A nanobody against a Bacillota tetratricopeptide repeat protein

The starting design was a nanobody of 125 residues, set against a largely helical surface of its target, a tetratricopeptide repeat protein from Bacillota.

Target sequence: MGALESHKQIASQCFNRVWDFLDLQERTKAEEEQMIHLAHTSFWHWTQVEEHTPQNLSIGYWQLARVYAVVGNGEQSQYYADRCIEVSLEASIPPFYIGYGYEALARAYMVLGQNEMALDIFQKALRYAEEVVVEDSKKMLLKDLYEIKEVITA

Starting nanobody: QVQLVESGGGSVQAGGSLRLSCAASGKTDLVDAMGWFRQAPGKEREGVAALTRFNGYTYYADSVKGRFTVSLDNAKNTVYLQMNSLKPEDTALYYCAAGLVPNPKQFFKVTSGYWGQGTQVTVSA

However plausible they seem, the structures and binding effects described here were all computed, not measured. Numbering runs sequentially along each chain, without an antibody scheme.

Two loops made most of the interface. In CDR2, the binder's F54, N55 and Y57 covered a patch that included target F15, W46, N56 and I59. In CDR3, L100 lay on target P94, F96 and Y97, while P102 and N103 met target W19. Binder K105 formed salt bridges with target D20 and D23, and binder T111 and S112 hydrogen-bonded to target D136. From CDR1, D32 added a hydrogen bond to target Y97. Each candidate was built on, and compared with, the best design so far, called the reference.

The first candidate carried N103R, and predicted binding was weaker. The asparagine had rested on target F15 and W19. Arginine kept W19 and formed a salt bridge with target D23, but it left F15, and binder N55 and T58 each lost a hydrogen bond. The new charge pair apparently did not cover those losses.

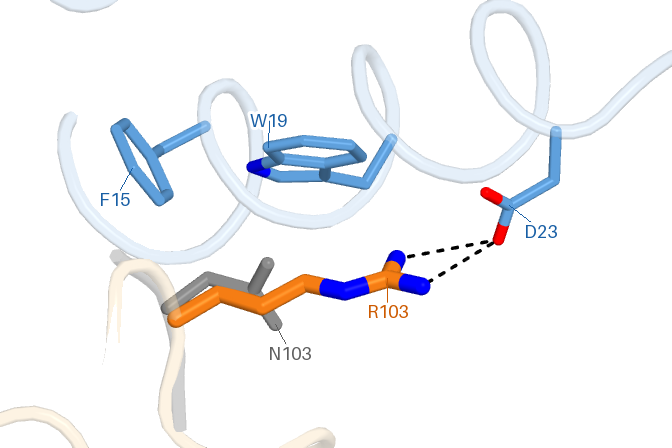
N103R beside target F15, W19 and D23, with the old side chain in gray, the new one in orange and target residues in blue. Here and below, any dashes link polar atoms that lie close in one sampled model; the description keeps to bonds found in a majority of the models.

With G113A, again made on the starting design, predicted affinity fell. The glycine had only grazed target V134, and alanine made no lasting contact. Elsewhere in CDR3, L100 gained target V134 and S137, while P102 traded target M140 for Y97. These shifts offered no clear reason for the decline.

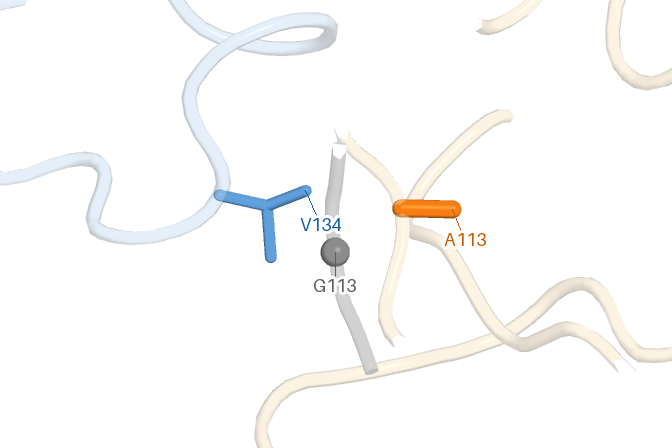
G113A near target V134.

The next candidate combined P102L, N103R and G113A, and it was favored by the calculation. Proline had touched target W19, F96 and M140. Leucine kept the first two and reached target W62 and Y100, placing a larger hydrophobic side chain among aromatic rings. R103 again paired with target D23, A113 brushed target V134, and binder K105 lost its bridge to target D20. Since the other two substitutions had each been disfavored alone, leucine was a plausible source of the gain, but it was never tried by itself. All three were carried forward in the new reference.

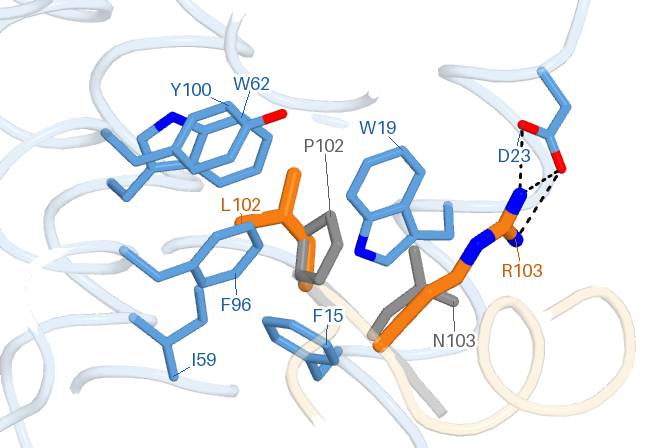
P102L and N103R among target W19, D23, W62, F96 and Y100.

For D29N, Y57E and G99S together, predicted affinity was far lower. Binder Y57 had lain across target A11, S12, F15 and W46, with a hydrogen bond to W46, whereas glutamate only skimmed the surface. Binder F54 also lost packing. S99 gained a hydrogen bond to target S137, and position 29 stayed at the fringe of target P94. Putting a charge in place of a well-packed ring was the likeliest cost, although that substitution was not isolated.

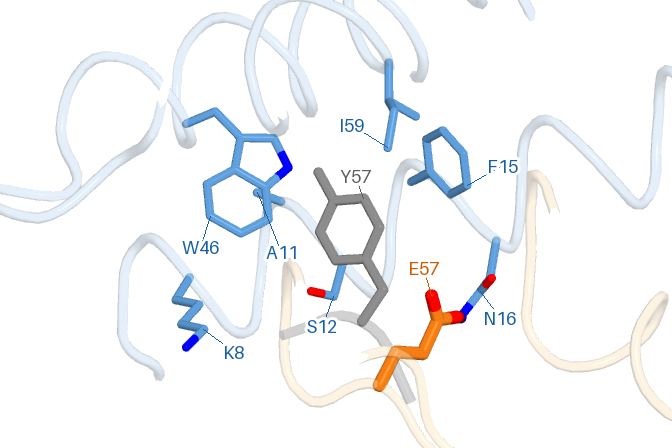
Y57E with target A11, S12, F15, N16 and W46.

L100D, S112A and A113I came next and made predicted binding much weaker. The candidate could not be placed reliably on the target, so only the old contacts offered clues. Binder L100 had sat against target P94, F96 and Y97, a nonpolar setting ill suited to aspartate. S112 had hydrogen-bonded to target D136, and alanine lacks its hydroxyl. Isoleucine added bulk near target V134. Any of these might have contributed.

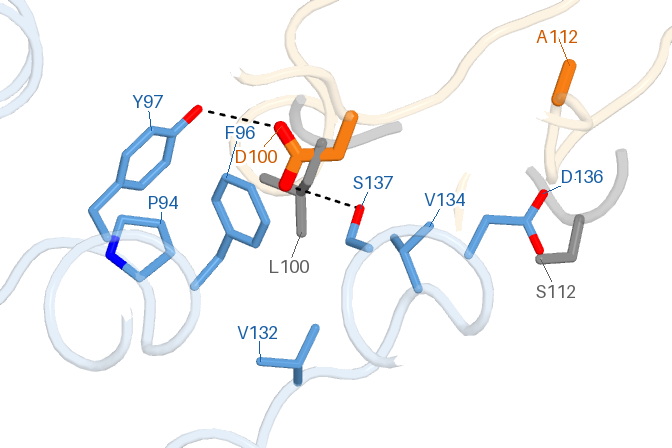
L100D and S112A with target P94, F96, Y97, D136 and S137.

F54W on its own was disfavored by the calculation. Phenylalanine had touched target Q55, I93, P94 and Y97. The larger tryptophan kept Q55 and a backbone hydrogen bond to target N56, but shifted toward target F15, W46 and I59. Binder D32 also lost its hold on target Y97. The bigger ring seemed to relocate the packing without improving it.

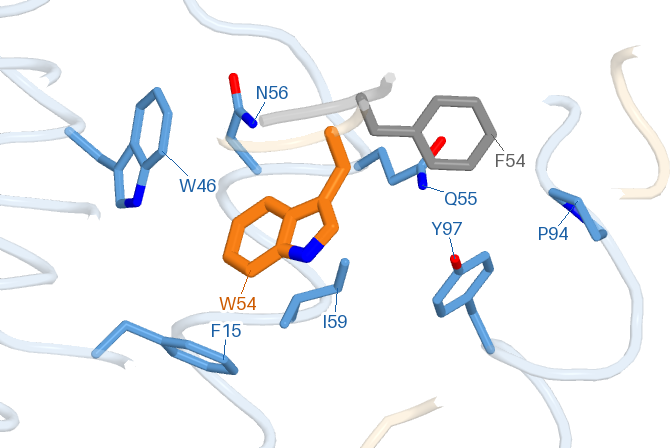
F54W amid target F15, W46, Q55, N56, I59, P94 and Y97.

A candidate with D32I, N55S and R103L was expected to be a much weaker binder. Its position on the target was too uncertain to read new contacts from. In the reference, D32 had hydrogen-bonded to target Y97, N55 to the backbone of target N56, and R103 had paired with target D23. Isoleucine and leucine cannot make such side-chain bonds, and serine has a shorter reach, so all three loops may have lost polar anchors at once.

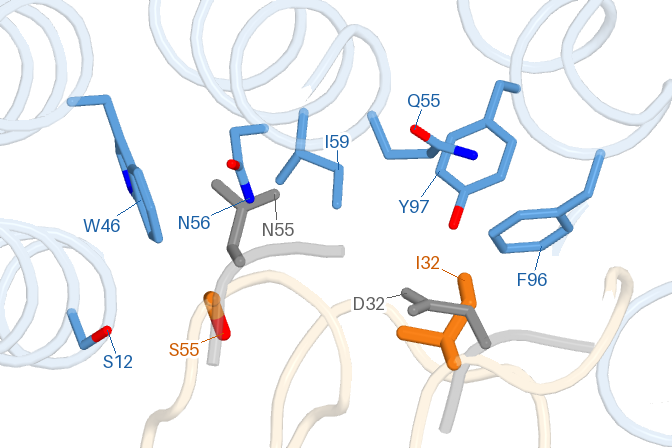
N55S and D32I with target W46, N56 and Y97.

When A113L was tried alone, predicted affinity fell sharply. Alanine had been in faint contact with target V134, and leucine found no steady partner, while binder N55 regained a hydrogen bond to target N56. The contacts did not explain so large a drop. Perhaps this part of CDR3 had little room for a bulky side chain.

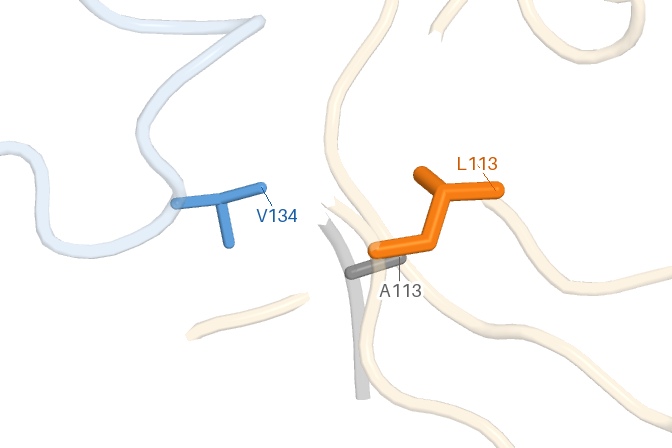
A113L near target V134.

L100I left predicted binding about the same. Like leucine, isoleucine lay on target P94, F96 and Y97 and kept the backbone hydrogen bond to target S137, while its packing moved from S137 to target V134. The patch appeared to accept either branched hydrophobic shape. The reference kept its leucine.

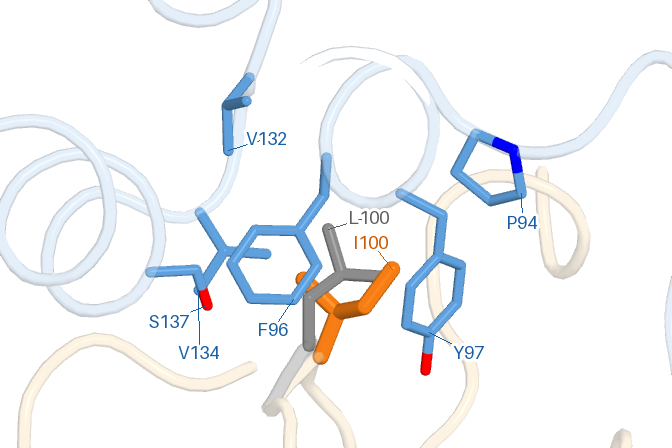
L100I against target P94, F96, Y97, V134 and S137.

With G99L, predicted affinity rose. Glycine had made no steady contact, whereas leucine settled against V134, in a loop of the target. Covering that nonpolar side chain probably helped, though the effects spread further: binder L30 gained target P94, F54 gained target F15, and D32 moved its hydrogen bond from target Y97 to target Q55. This candidate became the reference.

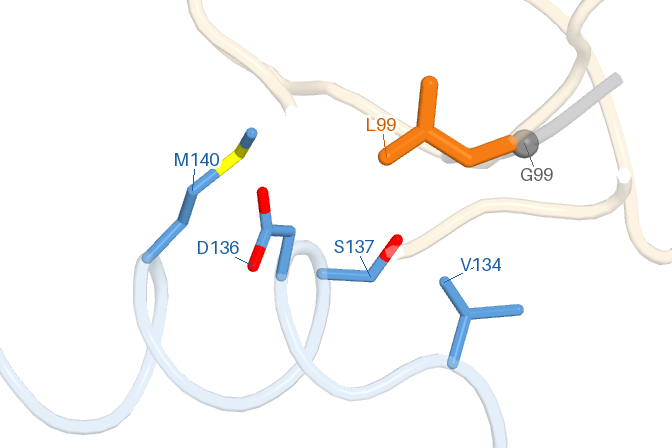
G99L with target V134, D136, S137 and M140.

The combination of D29M, D32T and F54G was strongly disfavored by the calculation. Binder F54 had by then been resting on target F15 and I59, with a backbone hydrogen bond to target N56. Glycine offered only a backbone bond to target K8. T32 bonded to target Y97 in place of Q55, and M29 remained marginal near target P94. Removing the ring from a hydrophobic patch was the most evident loss, but its share could not be separated.

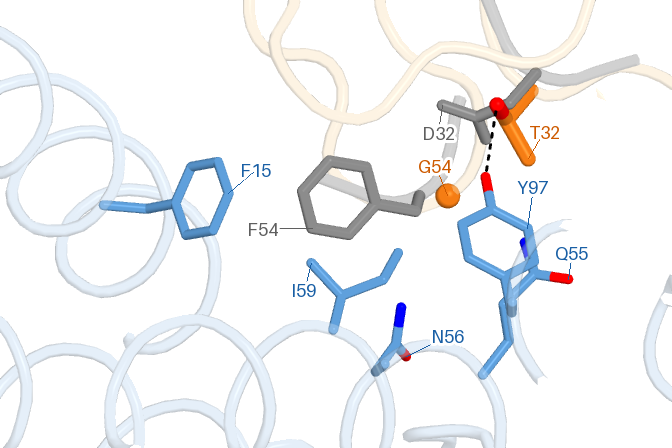
F54G and D32T with target F15, Q55, N56, I59 and Y97.

P104L, Q106F and S112Q together gave far lower predicted affinity. No dependable arrangement of the complex emerged. Previously, binder P104 had leaned on target W19, Q106 on target M140, and S112 had hydrogen-bonded to both the side chain and backbone of target D136. Each replacement was larger, and one removed a rigid proline, so CDR3 may no longer have held a fitting shape.

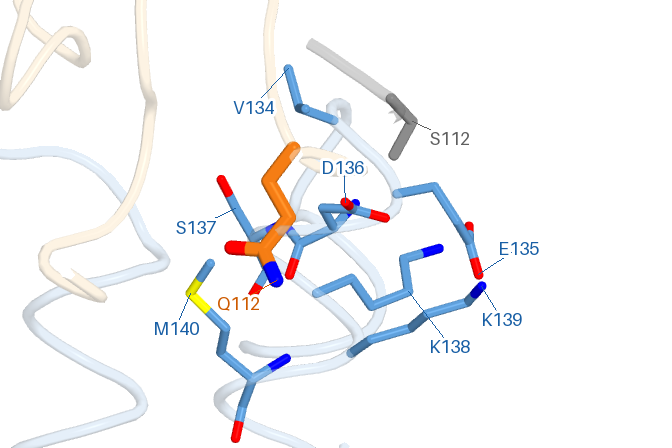
S112Q, with the candidate laid onto the reference's pose, near target V134, E135, D136 and S137.

Predicted binding was weaker for a candidate carrying F54Y, Y59H and K105S. Tyrosine at 54 kept target I59 and the backbone bond to target N56, while exchanging target F15 for W46. Histidine at 59 lost the hydrogen bond that tyrosine had made to target N16, and serine at 105 lost the salt bridge to target D23. With an aromatic ring still at 54, the polar losses seemed a reasonable explanation, though neither was tested alone.

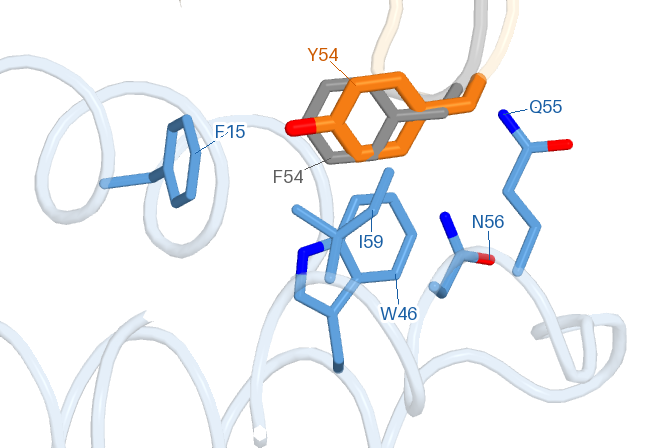
F54Y among target F15, W46, Q55, N56 and I59.

After D32W, L100A and L102N, predicted affinity fell steeply. Alanine at 100 retained target F96 and the backbone bond to target S137, but no longer reached target P94 or Y97. Asparagine at 102 kept only target Y100, giving up W62 and F96. W32 lay on target Y97 instead of bonding to target Q55. The result was consistent with this aromatic surface needing sizeable nonpolar partners.

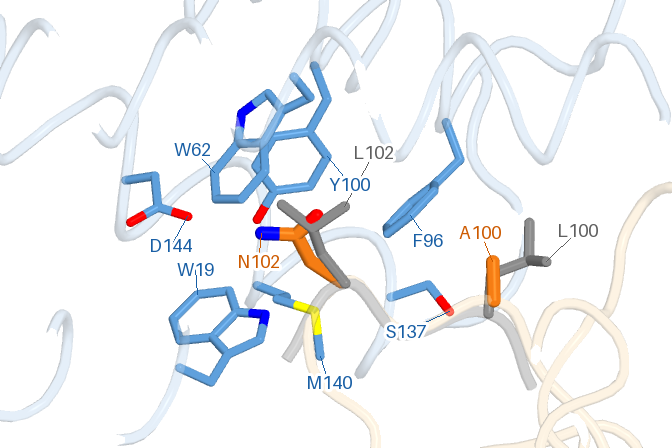
L102N and L100A with target W19, W62, F96, Y100 and S137.

The single substitution Y114N produced what was expected to be a far weaker binder. Tyrosine had rested against target V134, and the smaller, polar asparagine had no stable contact. Binder S112 also lost its bond to the backbone of target D136, and Y59 its bond to target N16, although L99 and L102 gained some packing. The ring may have both covered V134 and supported the end of CDR3.

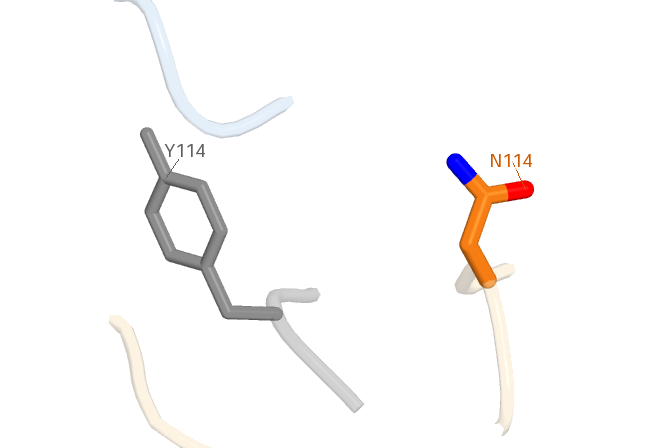
Y114N, with the old binder laid onto the new pose and no target residue close enough to be drawn.

R103P was heavily disfavored by the calculation. Arginine had lain along target W19 and paired with target D23, and the proline candidate could not be positioned with any certainty. Proline has neither the reach nor the charge for that role. Placed directly before binder P104, it may also have forced the loop into an unsuitable shape.

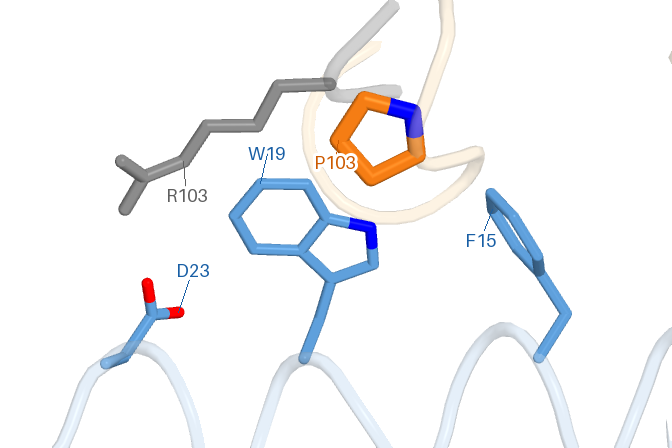
R103P beside target F15, W19 and D23.

The best design overall was therefore the reference carrying G99L, P102L, N103R and G113A, all in CDR3. Its predicted binding was far stronger than that of the starting design, and its interface was modelled with confidence.

Final nanobody: QVQLVESGGGSVQAGGSLRLSCAASGKTDLVDAMGWFRQAPGKEREGVAALTRFNGYTYYADSVKGRFTVSLDNAKNTVYLQMNSLKPEDTALYYCAALLVLRPKQFFKVTSAYWGQGTQVTVSA

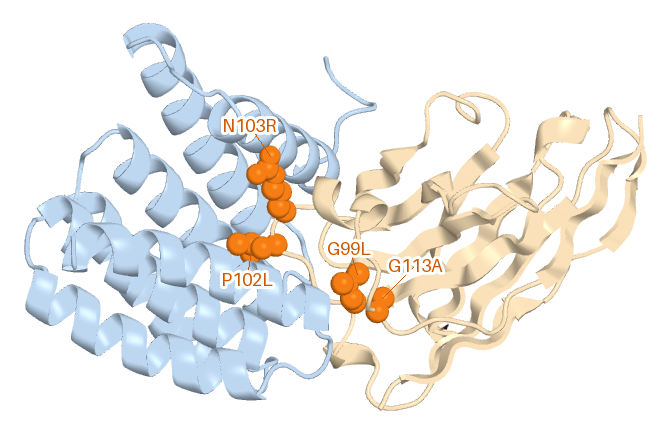
The whole final complex, with the target in pale blue, the binder in pale orange and the side chains that differ from the start as orange spheres.

Against this target, the predictions favored a CDR3 with substantial hydrophobic side chains. That meant leucine at 99 and tyrosine at 114 against target V134, leucine or isoleucine at 100 on target P94, F96 and Y97, and leucine at 102 among target W62, F96 and Y100. Around that core, they favored polar partners for the target's acidic residues: S112 for target D136, and R103 and K105 for target D23, although arginine was favored only in combination. In CDR2, the preferred design kept the rings of F54, Y57 and Y59, with the evidence for the last two coming only from grouped substitutions.

The clearest things to avoid, each disfavored alone, were proline at binder position 103, leucine at 113, asparagine at 114 and, less severely, tryptophan at 54. More tentatively, the predictions argued against shrinking the side chains at 54, 57, 100 and 102, or putting charged or strongly polar groups where they met the target's aromatic surface.